Substitutions in a nanobody designed against a Spirochaetales nucleotidyltransferase domain protein

The target was a nucleotidyltransferase domain protein from Spirochaetales.

Target sequence: MNNIDSIRNELDILTKIIAETIPVEQIYLFGSYAYGIPHKDSDLDLYIVLKDETPIREMEAIEAVGLAIYKKQNHAIDLLVHKKSKFLDRSTGITTIERIVSTKGIKIYG

Starting nanobody: DVQLVESGGGLVQPGGSLRLSCAASGRAFSGNLMGWFRQAPGKEREFVVAIAGGRILNDAVSLEGRFTISRDNAKNTVYLQINSLRPEDTAVYYCASGGSTRLRVRPNGIEFDYWGQGTLVTVSS

Co-folded model of the target and the binder:
């Protein structure tokens, strides 16, 4: 059984809400559901890549998403957000979370 | 570097009202997400209400509409109006603020980065 299959409906709901709330380029699933061994209390770890050209600040974007997905989820959701240029720049780092997300994460939107 | 100072707690009779205040300050305060939590003796801290920009995450149904958040942006202050107080509302009330590009959303609340020391509300029986 694929880890993502057990949460696919929840991911589809959350992805739709996030994309309708802020200008999203891509969304990645990372952490235990992407490449680890999840248990029933594990977070869903989502990395949101925001469009560079948007005037929305990253902190404003994640706050809007937090309010929009509240009570729509079954799991605790751990959200990260950065604009595309920052995501790509940090993906070239050796020890960054963005390197892990870009190499081991599962793109679920974009 | 965000400081949150709650005030307005005290002893009230059942059916009474209180307005709690939370003044936010700090050199790098840039978040718009502010919220209220409460913790009764021996219980887990629970989410009450939050505001971000002009949007309110309002749990009016589960709290029967008795808790209202408002914000004065000029003073960087949020308020919690608590009406029709009951003995089970006795708790320490905490103000909280966001401030990160990382946010954890639990089924029963949003996790916040900064917390005040709390203000005690006691409803007599």
């Amino acid at each position: 059984m694929n880890n993502i299959d057990s949460i696919r409906n929840e991911l589809d709901i959350l992805t739709k809400i996030i994309a309708e709330t802020i200008p999203v380029e891509q969304i990645y699933l990372f952490g235990s559901y992407a490449y680890g061994i999840p248990h029933k209390d594990s977070d869903l770890d989502l990395y949101i890549v925001l469009k560079d050209e948007t005037p929305i600040r990253e902190m404003e974007a994640i706050e809007a998403v937090g309010l929009a997905i509240y009570k729509k989820q079954n799991h605790a959701i751990d959200l990260l957000v950065h604009k595309k240029s920052k995501f790509l720049d940090r993906s070239t780092g050796i020890t960054t979370i963005e390197r892990i997300v870009s190499t081991k994460g599962i793109k679920i939107y974009g | 570097d965000v400081q949150l100072v709650e005030s307005g707690g005290g002893l009230v009779q059942p059916g009474g009202s209180l307005r709690l205040s939370c003044a936010a300050s700090g050199r790098a305060f840039s978040g718009n997400l502010m919220g209220w939590f409460r913790q009764a003796p021996g219980k887990e801290r629970e989410f009450v209400v939050a505001i971000a920009g002009g949007r309110i995450l309002n749990d009016a149904v589960s709290l029967e509409g008795r808790f209202t958040i408002s914000r004065d942006n000029a003073k960087n202050t949020v308020y919690l109006q608590i009406n029709s107080l009951r003995p089970e509302d006795t708790a320490v009330y905490y103000c909280a603020s966001g401030g990160s590009t990382r946010l954890r959303v639990r089924p029963n609340g949003i996790e916040f980065d900064y917390w005040g020391q709390g203000t005690l509300v006691t409803v007599s029986s």

Every structure and binding outcome here was computed, and none was measured in an experiment.

Step 1 was Leu57→Ile in the binder's CDR2 (numbering is sequential along each chain). The leucine had rested against target Leu67 and Tyr70. The variant was predicted to bind better and became the parent sequence. Isoleucine kept both contacts, while binder Arg55 gained packing on target Leu67 and binder Val105 on target Gly66. The β-branched side chain may have seated the binder more snugly against this helix.

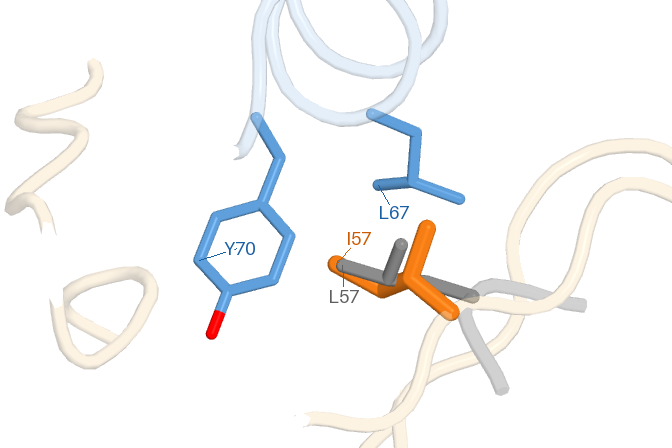
Leu57→Ile, with the old side chain in gray, the new one in orange, and target Leu67 and Tyr70 in blue. In every panel, a dashed line is a polar contact in that particular model; a bond that most other predictions lack is treated as absent in the text.

Step 2 combined Gly98→His and Gly109→Thr in CDR3. Gly98 had no steady partner, and Gly109 only grazed target Tyr70. The pair was expected to enhance affinity and was carried forward. His98 packed against target Glu63 and hydrogen bonded to it, whereas Thr109 stayed peripheral. Binder Leu33 gained target Leu67, and binder Asn108 a backbone hydrogen bond to target Tyr70. Binder Val105, Pro107 and Ile110 lost their respective contacts with target Gln73, His75 and Leu67. Giving the glutamate a polar partner plausibly helped, although neither substitution was tested alone.

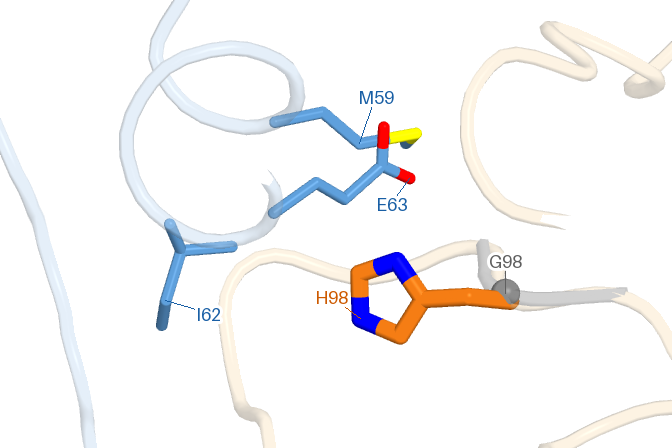
Gly98→His beside target Met59, Ile62 and Glu63.

Step 3 made Val105→Ala and Pro107→Leu in CDR3. The valine had packed against target Gly66, Ile69 and Tyr70 and paired its backbone with Ile77, while the proline skimmed the nearby target loop. The result was inferior to the parent sequence by the score. Ala105 kept the backbone bond but lost the packing. Leu107 reached target Gln73, Asn74 and His75, and binder Arg106 gained a salt bridge to target Asp43, but these additions apparently could not make up for an underfilled hydrophobic site.

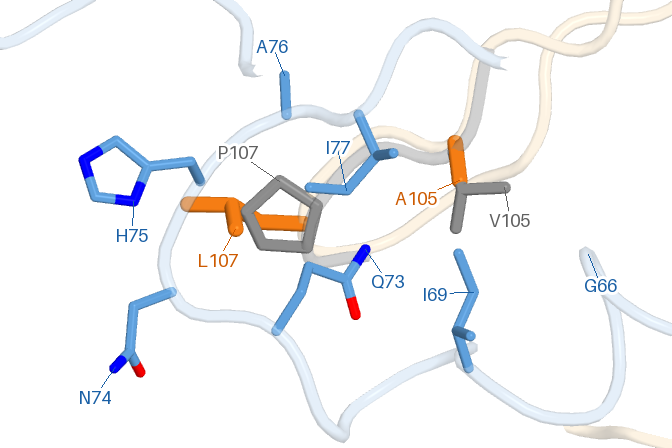
Val105→Ala and Pro107→Leu with target Gly66, Ile69 and Gln73 through Ile77.

Step 4 paired Arg104→Met with Ile110→Val, both in CDR3. The arginine had formed a salt bridge with target Asp43, and the isoleucine lay against target Tyr70. Predicted binding was about the same, so the parent sequence stayed. Met104 packed against target Asp43, Ala76 and Asp78, and Val110 still reached the tyrosine. The new packing may have offset the lost charge pair.

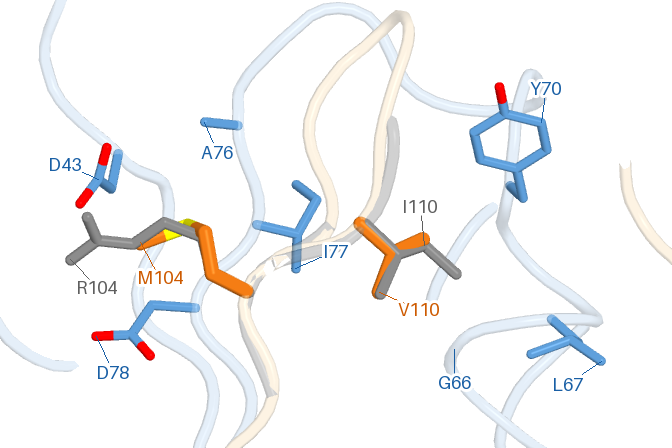
Arg104→Met and Ile110→Val near target Asp43, Tyr70, Ala76 and Asp78.

In step 5, Arg106→Pro accompanied the reversion Thr109→Gly in CDR3. Arg106 had a backbone hydrogen bond to target Gln73, and Thr109 brushed target Tyr70. Together they were predicted to destabilize the complex. Pro106 preserved the bond, and binder Pro107 gained target His75 and Ala76. However, binder Leu33, Val105 and Asn108 lost their respective contacts with target Leu67, Gly66 and Tyr70. Stiffening one position while loosening another may have reshaped the loop.

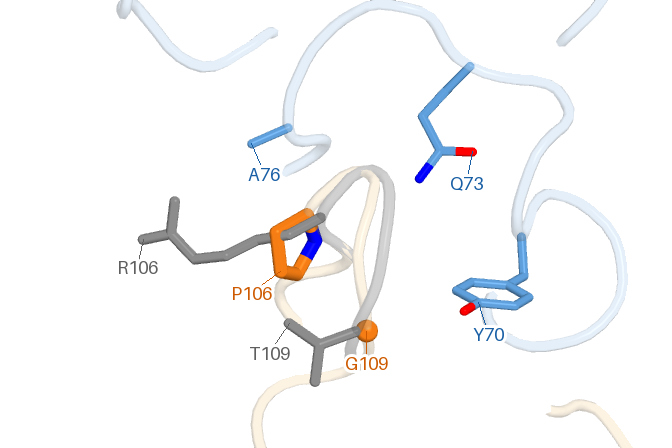
Arg106→Pro and Thr109→Gly with target Tyr70, Gln73 and Ala76.

Step 6 introduced Thr101→Asp and Asn108→Gly in CDR3. The threonine had paired its backbone with target Val81 and packed against Val81 and His82 on that strand. The asparagine had a backbone hydrogen bond to target Tyr70. The variant was level with the parent sequence by the score and was not kept. Gly108 retained its bond, which needs no side chain, while Asp101 made only glancing contacts. Binder Val105 regained a backbone bond to target Gln73, perhaps compensating.

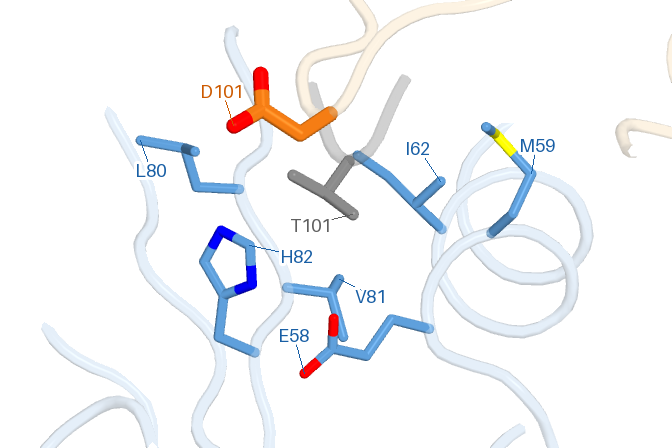
Thr101→Asp near target Ile62, Leu80, Val81 and His82.

Step 7 tried Ile51→Phe in CDR2 with Leu103→Phe in CDR3. Ile51 had scarcely reached target Leu67, while Leu103 sat against target Ile62 and paired its backbone with Leu79. This design was predicted to bind far worse. Phe51 had no steady target contact. Phe103 kept the leucine's contacts and added packing on target Glu63, Gly66 and Leu79, but binder Leu33 lost its backbone bond to Glu63, and binder Ala52 and Arg55 came off Leu67. The added bulk may have pushed CDR1 and CDR2 away from the helix.

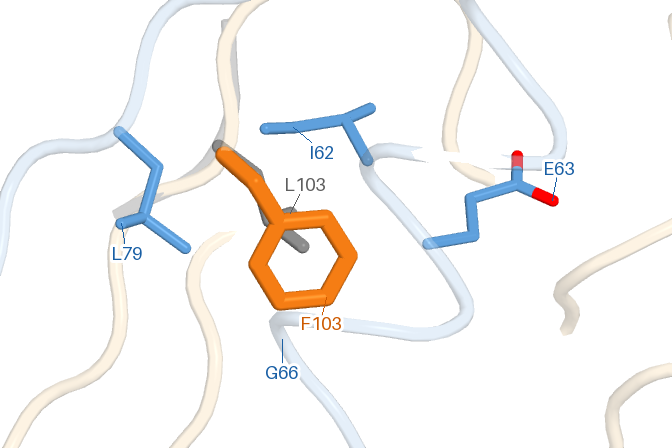
Leu103→Phe among target Ile62, Glu63, Gly66 and Leu79.

Step 8 was Thr101→Ile alone, replacing the threonine that lay along target Val81 and His82. Expected affinity was essentially unchanged, and the threonine stayed. Ile101 held the backbone bond to Val81 without the packing on either residue, suggesting that this packing contributed little.

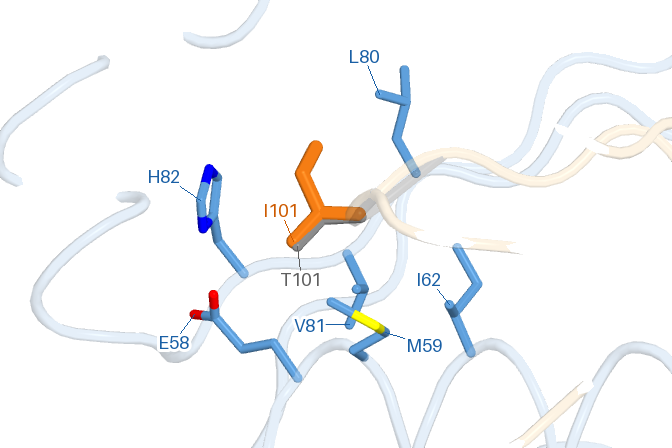
Thr101→Ile near target Glu58, Met59, Val81 and His82.

Step 9 brought Ser100→Arg and Arg106→Tyr into CDR3. The serine had lightly touched target Met59 and Ile62, and the arginine made the backbone bond to target Gln73. The complex was predicted to be about as stable as before, and neither substitution was adopted. Arg100 remained marginal, while Tyr106 kept the bond and leaned on target Ala76. Binder Arg55 gained target Ala68, and binder Thr101 lost target His82. Both substituted positions seemed to have room for large side chains.

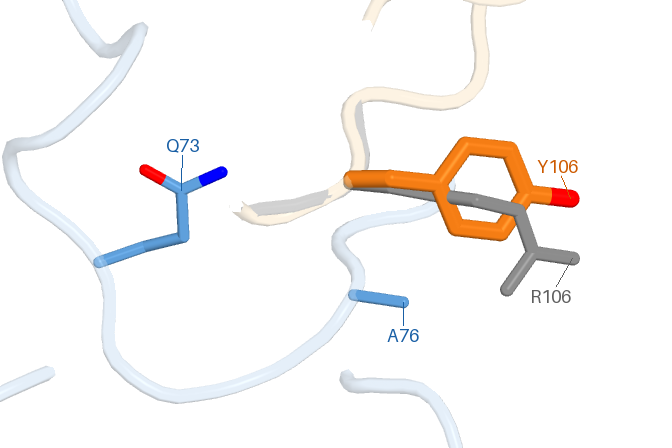
Arg106→Tyr beside target Gln73 and Ala76.

Step 10 combined Gly99→Leu and Ser100→Met in CDR3. Both original residues had grazed target Met59, and the serine also Ile62. The pair was expected to reduce affinity sharply. Neither new side chain gained a firm contact, binder Thr101 lost its packing on target Val81 and His82, and binder Asp59 lost a salt bridge to target Lys71. Since position 100 had accommodated arginine, losing the small, flexible glycine was the likelier cause, though it was not isolated.

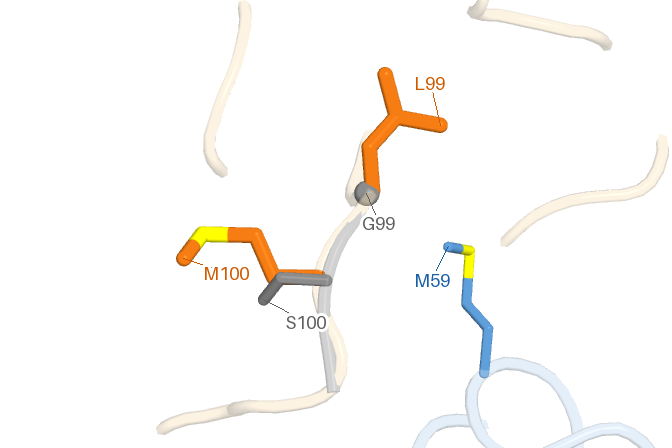
Gly99→Leu and Ser100→Met with target Met59.

Step 11 joined Ser30→Lys in CDR1 to Ile51→Pro in CDR2. The serine had faint contacts with target Arg57 and Met59, and the isoleucine with target Leu67. By the score, the variant was inferior. Neither new residue touched the target steadily. Binder Leu33, Ala52 and Arg55 all left target Leu67, although binder Phe47 gained it. Proline, which lacks a backbone NH, may have disturbed the base of CDR2.

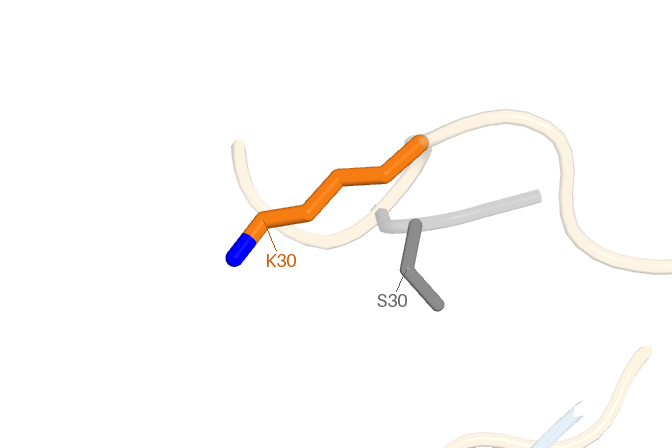
Ser30→Lys, with the old binder laid onto the new pose and no target residue close enough to draw.

Step 12 made His98→Ser and Thr101→Ala. The histidine had engaged target Glu63, and the threonine target Val81 and His82. These substitutions were predicted to destabilize the complex greatly. Both smaller residues kept only fleeting contacts, and the salt bridge from binder Asp59 to target Lys71 disappeared. Position 101 had shed its contacts in step 6 without a net penalty, so suspicion fell mainly on the missing histidine, though a joint effect remained possible.

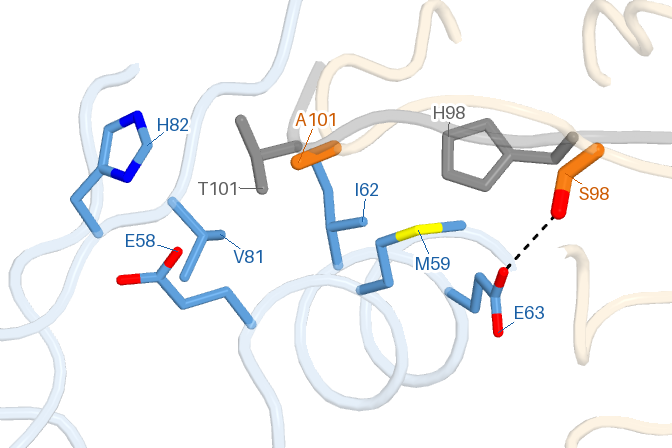
His98→Ser and Thr101→Ala near target Ile62, Glu63, Val81 and His82.

Step 13 tested Arg55→Tyr in CDR2, where the arginine had packed against target Leu67. The variant was predicted to bind worse. Tyr55 hardly reached the leucine. Arginine's flexible aliphatic stem could probably drape over that side chain in a way the rigid ring could not.

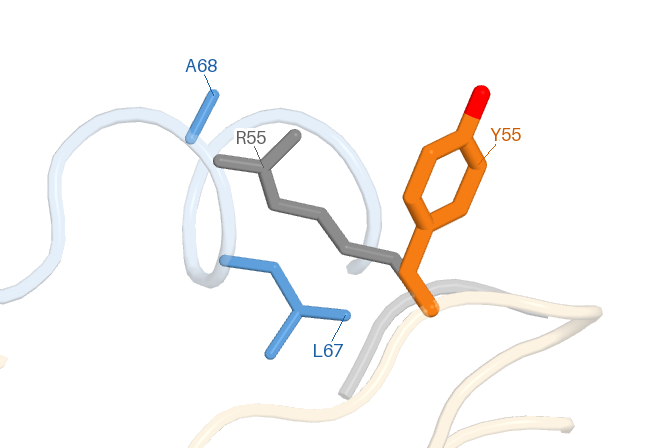
Arg55→Tyr beside target Leu67 and Ala68.

Step 14 coupled Leu103→Phe with Arg106→Lys. The leucine had contacted target Ile62 and Leu79, and the arginine target Gln73. This combination was expected to reduce affinity. Lys106 kept the backbone bond, and Phe103 spread onto target Glu63 and Gly66. As in step 7, binder Leu33 lost its bond to Glu63 and binder Ala52 left target Leu67. The same losses alongside a different second substitution pointed to the phenyl ring as a wedge that gained contacts at its neighbors' expense.

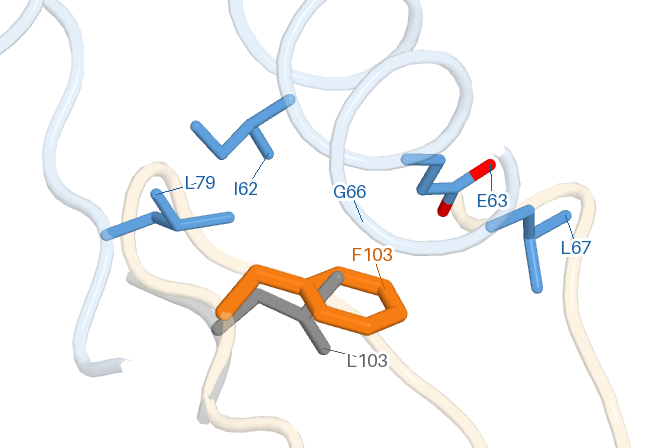
Leu103→Phe with target Ile62, Glu63, Gly66, Leu67 and Leu79.

Step 15 was Val105→Pro, at the residue that packed against target Gly66, Ile69 and Tyr70 and paired with the Ile77 backbone. It was far inferior by the score. No reliable bound arrangement emerged, so its contacts could not be read. Proline cannot donate a backbone hydrogen bond and fits poorly in paired strands, which may have disrupted the pairing with the target.

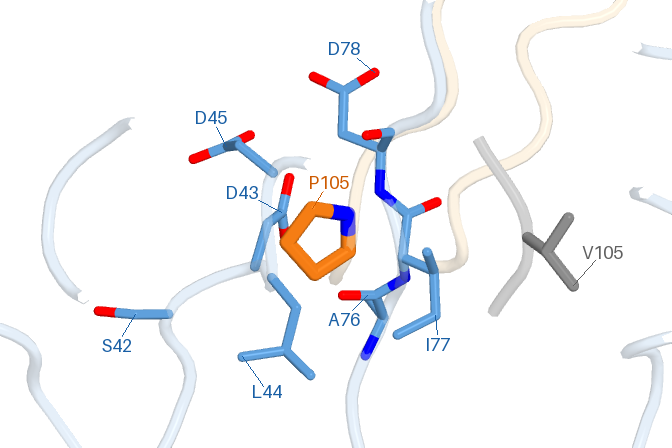
Val105→Pro laid onto the parent sequence's pose, near target Asp43, Ala76, Ile77 and Asp78.

Step 16 tried Val105→Tyr, replacing the same valine beside target Gly66, Ile69 and Tyr70. The design was predicted to bind much worse. Tyr105 retained the Ile77 backbone bond and the Tyr70 packing but lost Gly66 and Ile69, and binder Leu33 slipped off target Leu67. Taken with the alanine variant, this suggested a recess sized for a compact, branched side chain.

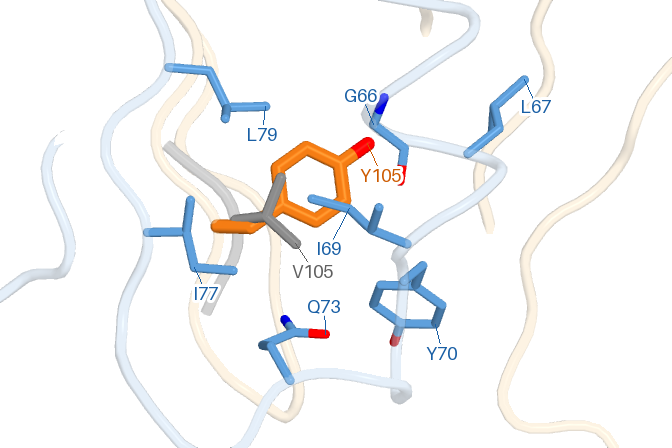
Val105→Tyr among target Gly66, Ile69, Tyr70 and Ile77.

Step 17 combined Phe29→Ser in CDR1 with Arg106→Leu in CDR3. The phenylalanine had no steady target contact, and the arginine made its backbone bond to target Gln73. The pair was predicted to stabilize the complex, and this variant became the parent sequence. Ser29 likewise had no steady partner, and Leu106 kept the same bond. The contacts did not explain the gain or show which substitution produced it.

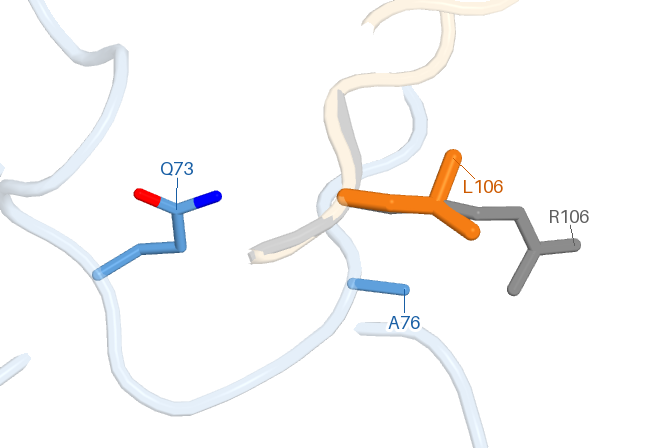
Arg106→Leu beside target Gln73 and Ala76.

Step 18 was Asn58→Asp in CDR2, where the asparagine had just brushed target Tyr70. Predicted affinity hardly moved, and the substitution was not kept. Asp58 was equally peripheral, probably leaving its charge with little to act on.

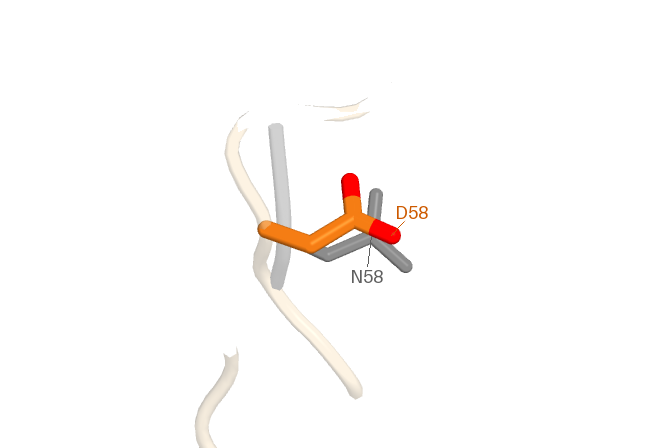
Asn58→Asp, with no target residue close enough to draw.

The best design overall came from step 17 and was predicted to bind far better than the start, with a confidently modelled interface. It carried Phe29→Ser, Leu57→Ile, Gly98→His, Arg106→Leu and Gly109→Thr.

Final sequence: DVQLVESGGGLVQPGGSLRLSCAASGRASSGNLMGWFRQAPGKEREFVVAIAGGRIINDAVSLEGRFTISRDNAKNTVYLQINSLRPEDTAVYYCASHGSTRLRVLPNTIEFDYWGQGTLVTVSS

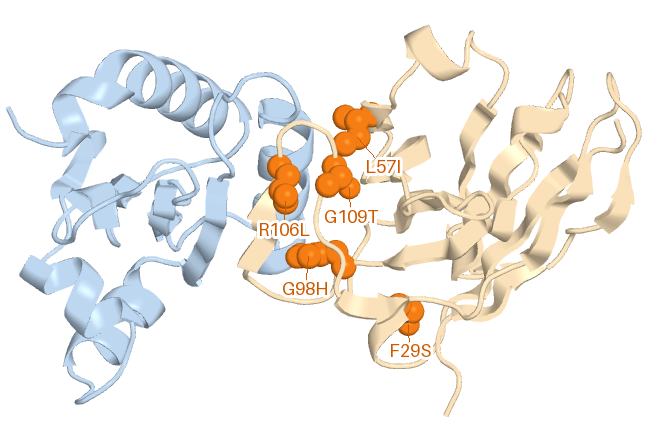
The whole final complex, with the target in pale blue, the binder in pale orange and side chains that differ from the start as orange spheres.

The predictions favored a binder whose CDR3 ran along the target's strand, with binder positions 101, 103 and 105 pairing backbone to backbone with target Val81, Leu79 and Ile77. Modest aliphatic side chains suited the latter two positions: leucine at 103 against target Ile62, and valine at 105 against target Gly66, Ile69 and Tyr70. Binder Arg102 and Arg104 met target Asp78 and Asp43, although the first was never varied and the second appeared replaceable by methionine.

Along the helix, the favored designs gave target Glu63 hydrogen bonds from binder His98 and the CDR1 backbone, and surrounded target Leu67 with binder Leu33, Ala52, Arg55 and Ile57. Binder positions 101 and 106 accepted varied side chains. The predictions disfavored proline or tyrosine at binder position 105 and tyrosine at 55, as well as paired changes that shrank 98 or 105, enlarged Gly99 or Leu103, replaced Ile51 or put proline at 106. Overall, they favored side chains that let the binder hold the strand and the helix together over larger ones that added contacts at a single site.